Mutating a nanobody against chorismate mutase

The target was a chorismate mutase sequence from Gammaproteobacteria, an enzyme of aromatic amino acid biosynthesis. Its site combined helical surface, both hydrophobic and charged, with a loop at the C-terminus. All structures and outcomes here were computed, and none was checked by experiment.

Target sequence: MTAIKATLEDLRNEINALDTQLVTLLVKRMHVALSIADLKENSVDAVTAKNRVEAVLGRVSQLAANNNGDEAFIRKIYELIISELTEMQLKKKGLF

Starting nanobody: QVQLQESGGGLVQPGGSLRLSCAASGSISSLKFVGWYRQPPGKQREWVATISNKGSTTYADSVKGRFAISRDNAKNTVYLQMNDLKPEDTAVYYCNALKRWDVSWGQGTQVTVSS

Predicted structure:
């Protein structure tokens, strides 16, 4: 007998488990980014780090490609992550 | 990149008022924050006030109760109403805006409060 097909319930449980991992990692990433901001000079230019943003977006696009994923989808997600974290970092340092 | 242009600076006596304007190219509704900063003579640029795209405002302690920031989305303009001006408020005033991770600065407008 070949392997049994996954049920809708099985796939929904898999999504739930993946969401737990995603949220855990996103929260950890947020805390690390805020800690990095604390070590930076207290200026708008130092916090925004435009060249670093371009490097991160390039790296995650390549990670998506390496995992047979959709580069545009991953890039879009990371653009949102970075834009929200930039706002949080500037607010934390009193620069907005 | 958003282009910003300040106006409304000038010479004013202590206790007087001025309203600064920050006109933006394109829609200011796409800007997460618009802020006002100032650079007093011989000092570093310091934060003054910020308004979010949701209308929330925050102020530096030195200007609370005297300055008010507002926005007019239809005119793509953010204002800084400065009341009860003091010689310490003398500075070049800059507006800036945050769009995603990009910060844009205006060229500045001089405010001089002569005693």
């Amino acid at each position: 007998m070949t392997a049994i097909k996954a049920t809708l319930e099985d796939l929904r449980n898999e999504i739930n488990a993946l969401d737990t991992q995603l949220v855990t990692l996103l929260v950890k990433r947020m805390h690390v980014a805020l800690s990095i901001a604390d070590l930076k000079e207290n200026s708008v230019d130092a916090v925004t780090a435009k060249n670093r943003v371009e490097a991160v977006l390039g790296r995650v696009s390549q990670l998506a490609a390496n995992n047979n994923g959709d580069e545009a989808f991953i890039r879009k997600i990371y653009e949102l992550i970075i834009s929200e974290l930039t706002e949080m970092q500037l607010k934390k340092k009193g620069l907005f | 990149q958003v282009q910003l242009q300040e106006s409304g600076g000038g010479l004013v006596q202590p206790g007087g008022s001025l309203r600064l304007s920050c006109a933006a190219s394109g829609s200011i509704s796409s800007l997460k924050f618009v802020g006002w900063y100032r650079q007093p003579p011989g000092k570093q640029r310091e934060w003054v006030a910020t308004i979010s795209n949701k209308g929330s405002t925050t102020y530096a302690d030195s200007v609370k109760g005297r300055f008010a920031i507002s926005r007019d989305n239809a005119k793509n303009t953010v204002y800084l109403q400065m009341n009860d001006l003091k010689p310490e408020d003398t500075a070049v005033y800059y507006c800036n805006a945050l769009k995603r991770w990009d910060v844009s600065w205006g060229q500045g407008t001089q405010v001089t409060v002569s005693s």

Numbering runs sequentially along each chain rather than following an antibody scheme. Initially, the binder's CDR1 reached target Glu84, Glu87 and Lys91, while CDR3 lay across target Val44, Lys50, Val53, Leu57 and the helix from Glu79 to Leu90. Several binder residues surrounded target Leu95 and Phe96. Each step placed mutations in the parent, the best binder so far, and was compared with it.

1. Lys32→Arg and Phe33→Leu in CDR1, with Trp101→Phe in CDR3, gave a predicted loss. Phe33 had packed against target Glu87, Lys91 and Phe96, and Trp101 against a broad patch including target Val53, Leu57 and Ile82. Smaller side chains may have underfilled these surfaces, but the variant had no reliable pose to inspect.

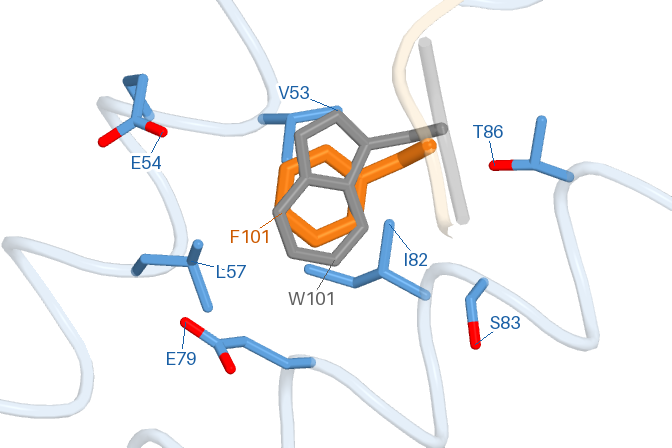
Trp101→Phe near target Val53, Leu57 and Ile82, with the old side chain gray, the new one orange and target residues blue. Dashes in these pictures mark polar contacts in a single prediction; some don't hold up in repeat predictions, and the text doesn't count them.

2. Arg100→Ser, Trp101→Ile and Asp102→Tyr, all in CDR3, scored below the parent. They removed the large indole ring and the charges that had paired with target Glu79 and Lys50. The model could not place the variant confidently, and the cost could not be divided among the three.

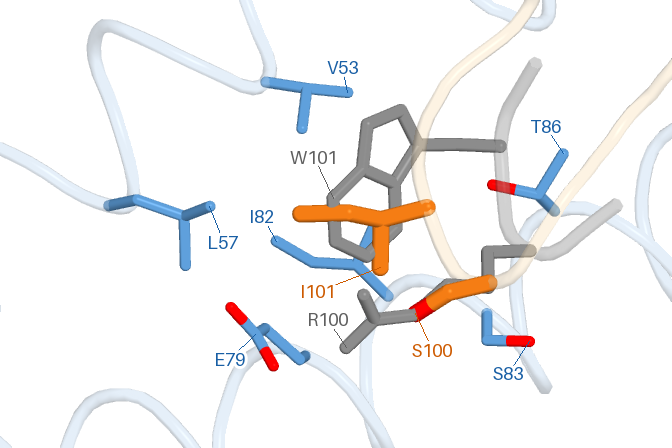
Trp101→Ile and Arg100→Ser beside target Val53, Glu79 and Ile82.

3. With Lys32→Leu, Arg100→Leu and Asp102→Glu, predicted affinity was lower. Leucine could not replace the salt bridges from Lys32 to target Glu84 and Glu87, or from Arg100 to target Glu79. Glu102 retained the charge that had faced target Lys50, but an uncertain pose left its contacts unknown.

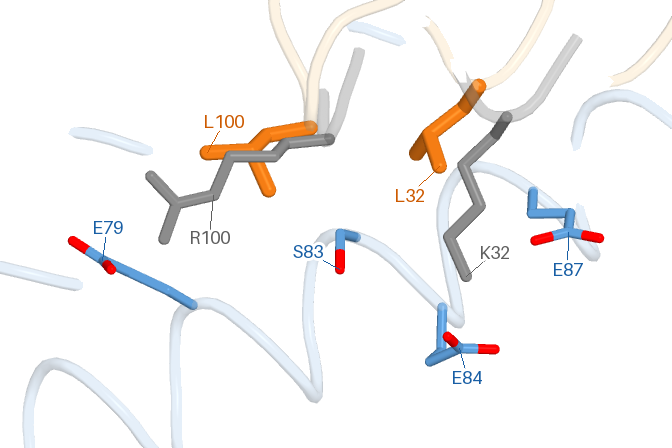
Arg100→Leu and Lys32→Leu with target Glu79, Glu84 and Glu87.

4. Lys32→Arg alone underperformed in silico. Arginine kept the positive charge suited to target Glu84 and Glu87, yet no dependable pose emerged. The contacts did not explain why so conservative a mutation cost anything in this parent.

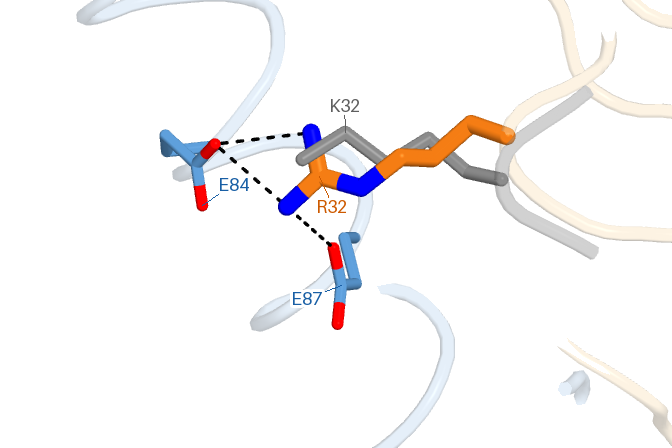
Lys32→Arg next to target Glu84 and Glu87.

5. The CDR3 mutations Ala97→Val, Trp101→His and Val103→Gln were expected to make a weaker binder. Ala97 had only grazed target Phe96, whereas Trp101 covered the hydrophobic helical patch and Val103 rested on target Val44. More polar side chains plausibly suited those surfaces poorly, though the variant's placement was unresolved.

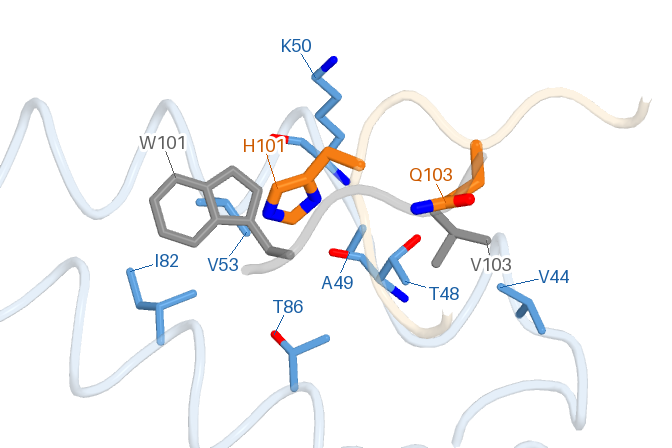
Trp101→His and Val103→Gln, overlaid on the parent's pose, near target Val44, Val53 and Ile82.

6. Gly35→Asp in CDR1, with Ala97→Pro and Leu98→Trp in CDR3, produced a predicted loss. All three original residues lay by target Phe96, and Leu98 also packed against target Glu87 and Leu90. Added charge, backbone restriction or bulk could each have disturbed this corner; there was no trustworthy pose to distinguish them.

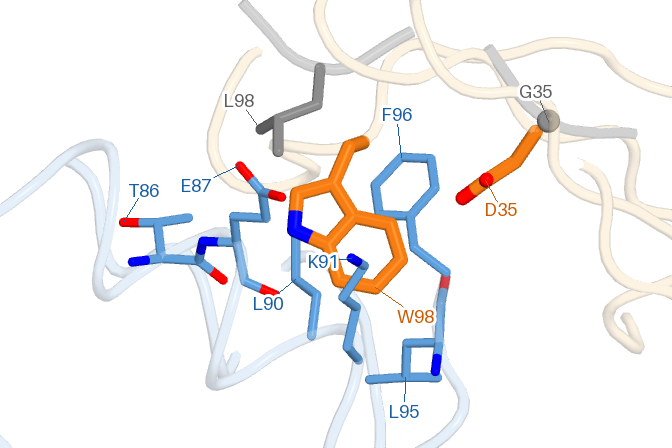
Leu98→Trp and Gly35→Asp, overlaid on the parent's pose, near target Glu87, Leu90 and Phe96.

7. Asn96→Val, at the base of CDR3, scored above the parent and was carried forward. Both side chains packed against target Phe96. Valine probably offered that ring a better neighbor because it is similar in size to asparagine but has no polar amide to bury.

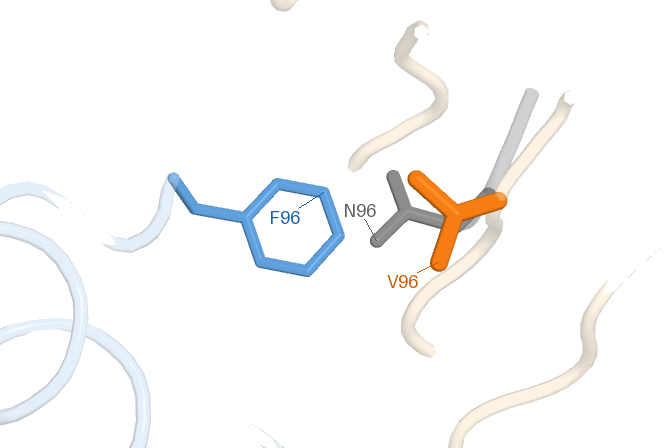
Binder Asn96→Val against target Phe96.

8. Lys32→Leu, Thr58→Leu in CDR2 and Val103→Ala scored below the new parent. Position 32 again lost the charge that paired with target Glu84 and Glu87, and alanine offered less surface where Val103 had met target Val44 and Thr48. Thr58 had merely brushed target Phe96. The variant's own pose was uncertain.

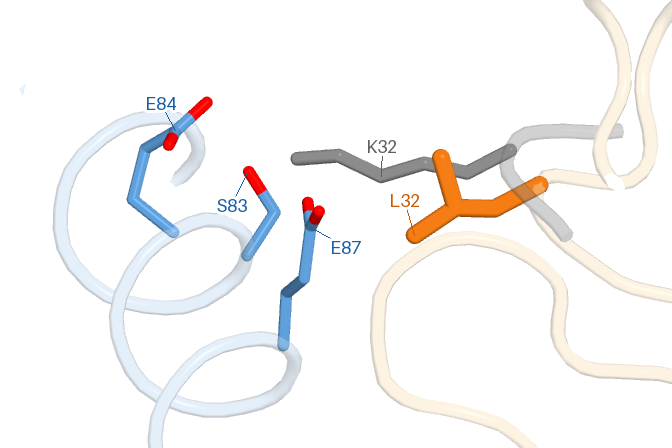
Lys32→Leu beside target Ser83, Glu84 and Glu87.

9. Lys54→Asp in CDR2, Val96→Asn and Arg100→Gly brought a large predicted loss. The variant undid step 7 and removed an arginine that had bridged to target Glu79 and packed on target Ser83. Lys54 had made no lasting contact. With no credible pose, the individual costs remained unclear.

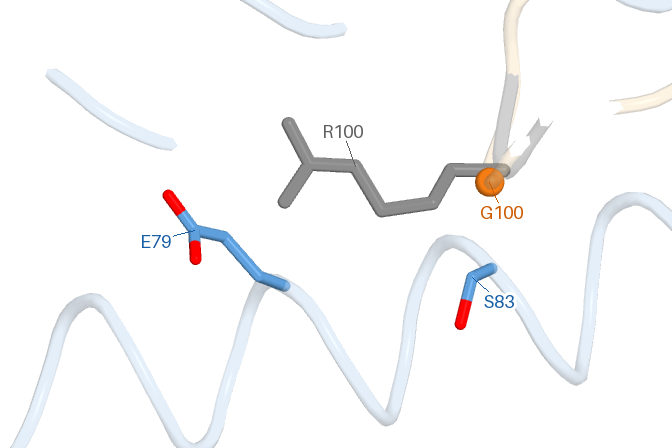
Arg100→Gly near target Glu79 and Ser83.

10. Lys32→Arg, Phe33→Met and Lys54→Asp brought a large predicted gain, and this variant became the parent. Arg32 kept both salt bridges and added a hydrogen bond to target Ser83. Flexible Met33 retained phenylalanine's partners and also reached target Leu90, while Asp54 had no steady partner. Elsewhere, binder Thr50 gained a hydrogen bond to the backbone of target Phe96, and binder Tyr37 and Leu98 gained packing on target Leu95 and Glu87, respectively. Since arginine alone had lost in step 4, its value probably depended on the surrounding residues.

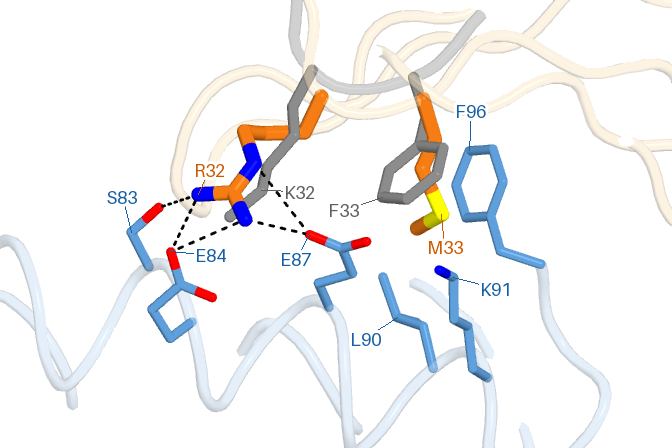
Phe33→Met and Lys32→Arg with target Ser83, Glu84, Glu87, Leu90 and Phe96.

11. Thr57→Ile in CDR2, Arg100→Gly and Trp101→Tyr together outperformed the parent in silico and were retained. Tyr101 still covered target Val53, Leu57, Glu79 and Ile82; it gave up packing on target Ser83 and Thr86 but hydrogen-bonded to Ser83 through the backbone. Arg32 gained packing on target Ser83 and Glu84, and position 57 made no steady contact before or after. Gly100 sacrificed the salt bridge to target Glu79, which was therefore dispensable in this combination.

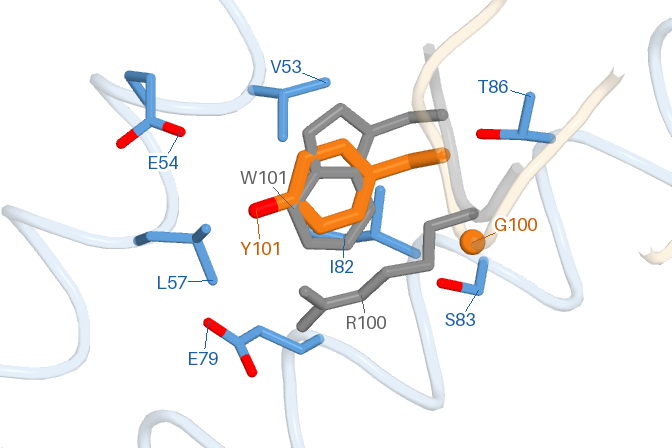
Trp101→Tyr and Arg100→Gly beside target Val53, Leu57, Glu79, Ile82 and Ser83.

12. After Thr50→Val and Thr58→Gln in CDR2, plus Gly100→Ala, predicted affinity was much lower. Val50 still packed against target Phe96 but lacked the hydroxyl to hydrogen-bond with its backbone, making it the likeliest cause. Gln58 also lost a faint contact with that residue, while Ala100, like glycine, scarcely met target Ser83.

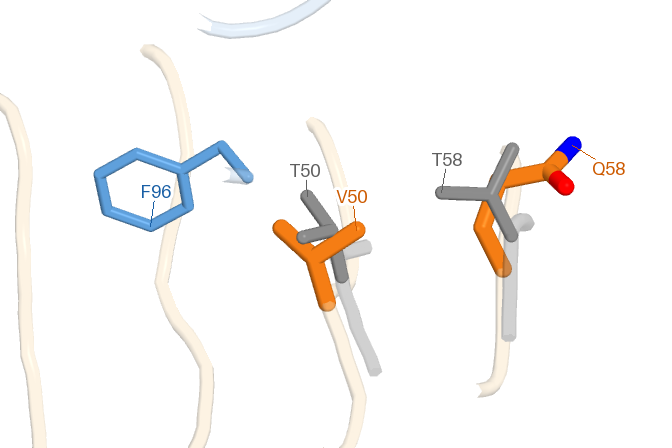
Thr50→Val and Thr58→Gln around target Phe96.

13. Val103→Met scored level with the parent and was not kept. Methionine held on to target Val44 and exchanged target Thr48 for Phe96, while binder Trp105 lost its packing on Val44. The longer side chain seemed to redistribute contact without a net benefit.

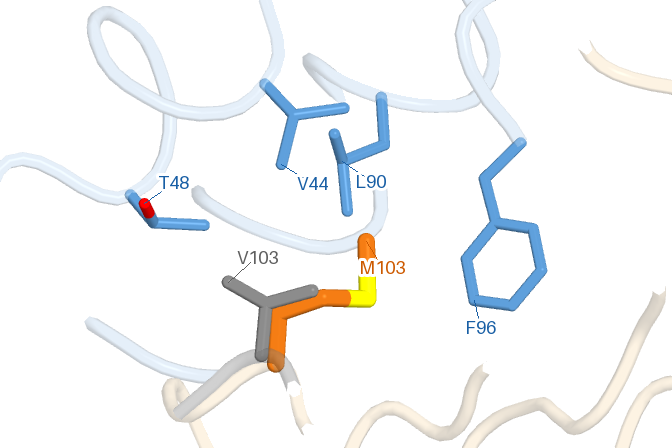
Val103→Met among target Val44, Thr48 and Phe96.

14. Gly100→Asp left predicted affinity essentially unchanged, so the parent stayed. Both residues only skimmed target Ser83. That even a negative charge was tolerated where arginine once paired with target Glu79 suggested that this side chain now mattered little to the interface.

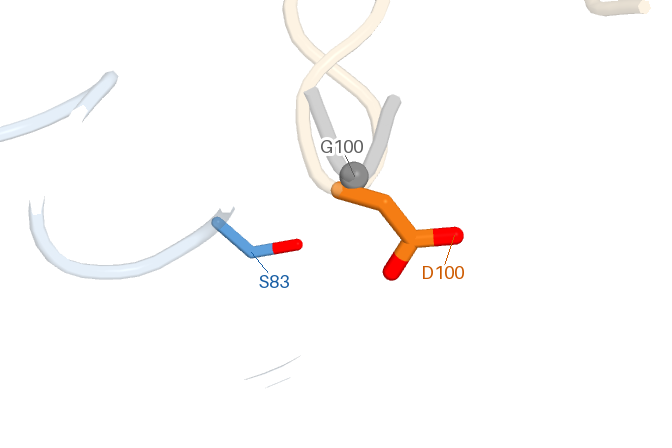
Gly100→Asp next to target Ser83.

15. The reversions Arg32→Lys, Met33→Phe and Tyr101→Trp scored far below the parent. Lys32 kept the salt bridges but packed on target Glu87 instead of Ser83 and Glu84, Phe33 missed target Leu90, and Trp101 lacked the hydrogen bond to target Ser83. Binder Thr50 also lost its bond to target Phe96, and Leu98 its packing on target Glu87, suggesting a shift across the interface.

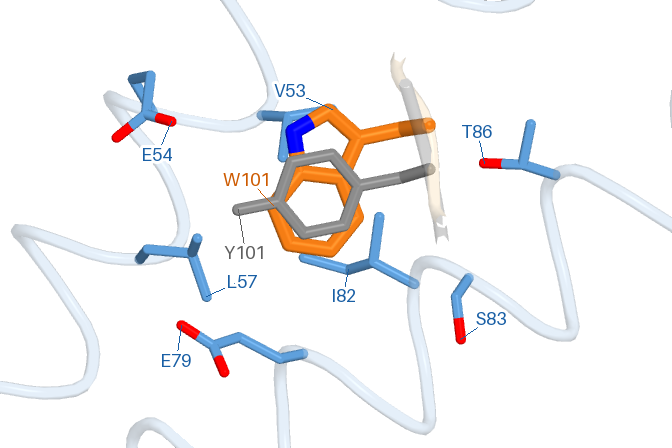
Tyr101→Trp with target Val53, Leu57, Ile82 and Ser83.

16. Arg32→Lys, Val96→Asn and Tyr101→Trp were expected to yield a weaker binder. Lys32 remained paired with both glutamates, and Asn96 returned a polar group to target Phe96. Trp101 added packing on target Ser83 and Thr86 but lost the hydrogen bond, while Val103 traded target Thr48 for Phe96. The drop was smaller than in step 15, hinting that retaining Met33 and the Thr50 bond helped.

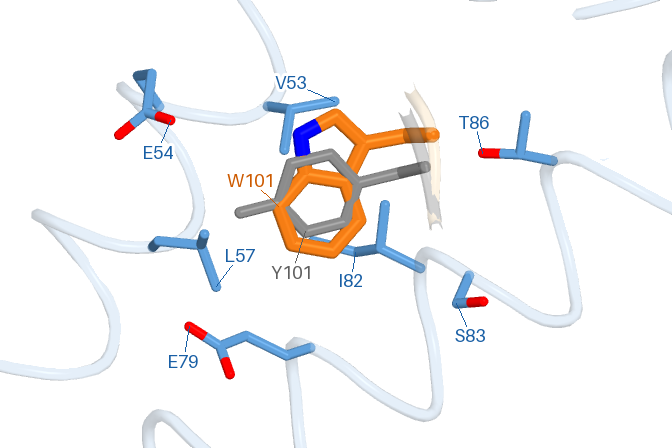
Tyr101→Trp near target Val53, Ile82, Ser83 and Thr86.

17. Val96→Phe in the binder caused a large predicted loss. Valine had fitted against the target's own Phe96, whereas the variant could not be positioned with confidence. Read with step 7, this suggested room for a small hydrophobic side chain but not for a second ring.

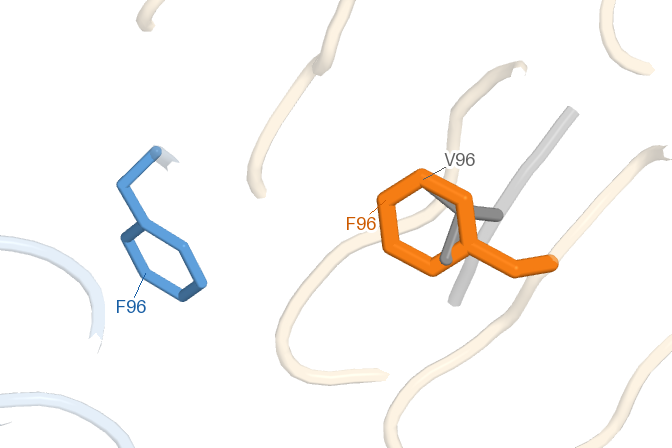
Binder Val96→Phe facing target Phe96.

18. Thr50→Asn underperformed sharply in silico. Asn50 still packed on target Phe96 but did not hydrogen-bond to its backbone, and Arg32 lost its packing on target Glu84. Valine in step 12 had preserved threonine's shape and asparagine preserved polarity, yet neither made the bond, pointing to a need for a precisely placed hydroxyl.

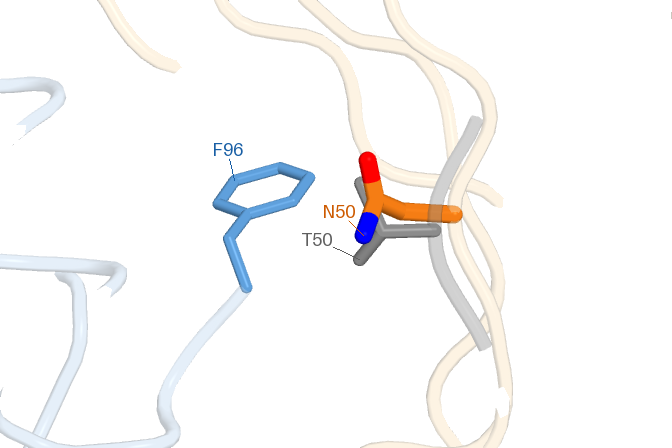
Thr50→Asn beside target Phe96.

The best design was the one from step 11, carrying Lys32→Arg, Phe33→Met, Lys54→Asp, Thr57→Ile, Asn96→Val, Arg100→Gly and Trp101→Tyr. It scored far above the starting nanobody, although confidence in its modelled interface was only moderate.

Final nanobody: QVQLQESGGGLVQPGGSLRLSCAASGSISSLRMVGWYRQPPGKQREWVATISNDGSITYADSVKGRFAISRDNAKNTVYLQMNDLKPEDTAVYYCVALKGYDVSWGQGTQVTVSS

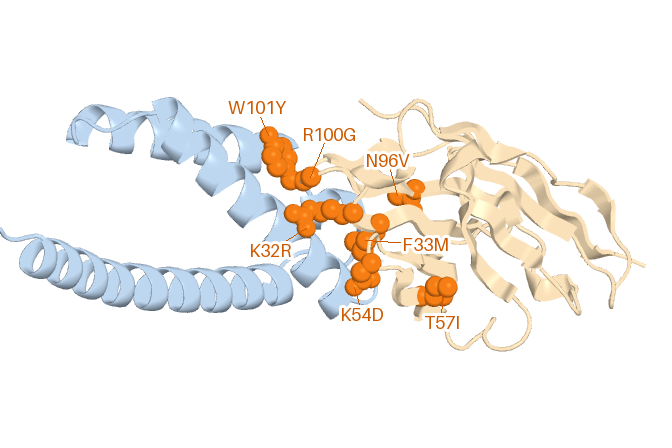
The final complex, with the target pale blue, the binder pale orange and side chains that differ from the start as orange spheres.

The predictions favored a binder that enclosed the target's Leu95 and Phe96. The clearest evidence, from single mutations, supported a hydrogen-bonding threonine at binder position 50 and a compact hydrophobic valine at 96. Binder Tyr37, Trp47 and Leu98 completed that enclosure.

Along the helices, the predictions favored a positive charge at binder position 32 for target Glu84 and Glu87, a flexible hydrophobic residue at 33 reaching target Leu90, and an aromatic ring at 101 over target Val53, Leu57 and Ile82. Arginine, methionine and tyrosine did best there, but only as parts of combinations. Binder Asp102 paired with target Lys50, and position 103 accepted valine or methionine against target Val44. Position 100 tolerated glycine or aspartate, and 54 and 57 made no steady contact. The changes to avoid were losing the hydroxyl at 50, placing a polar or bulky residue at 96 and, less certainly, removing the charge at 32.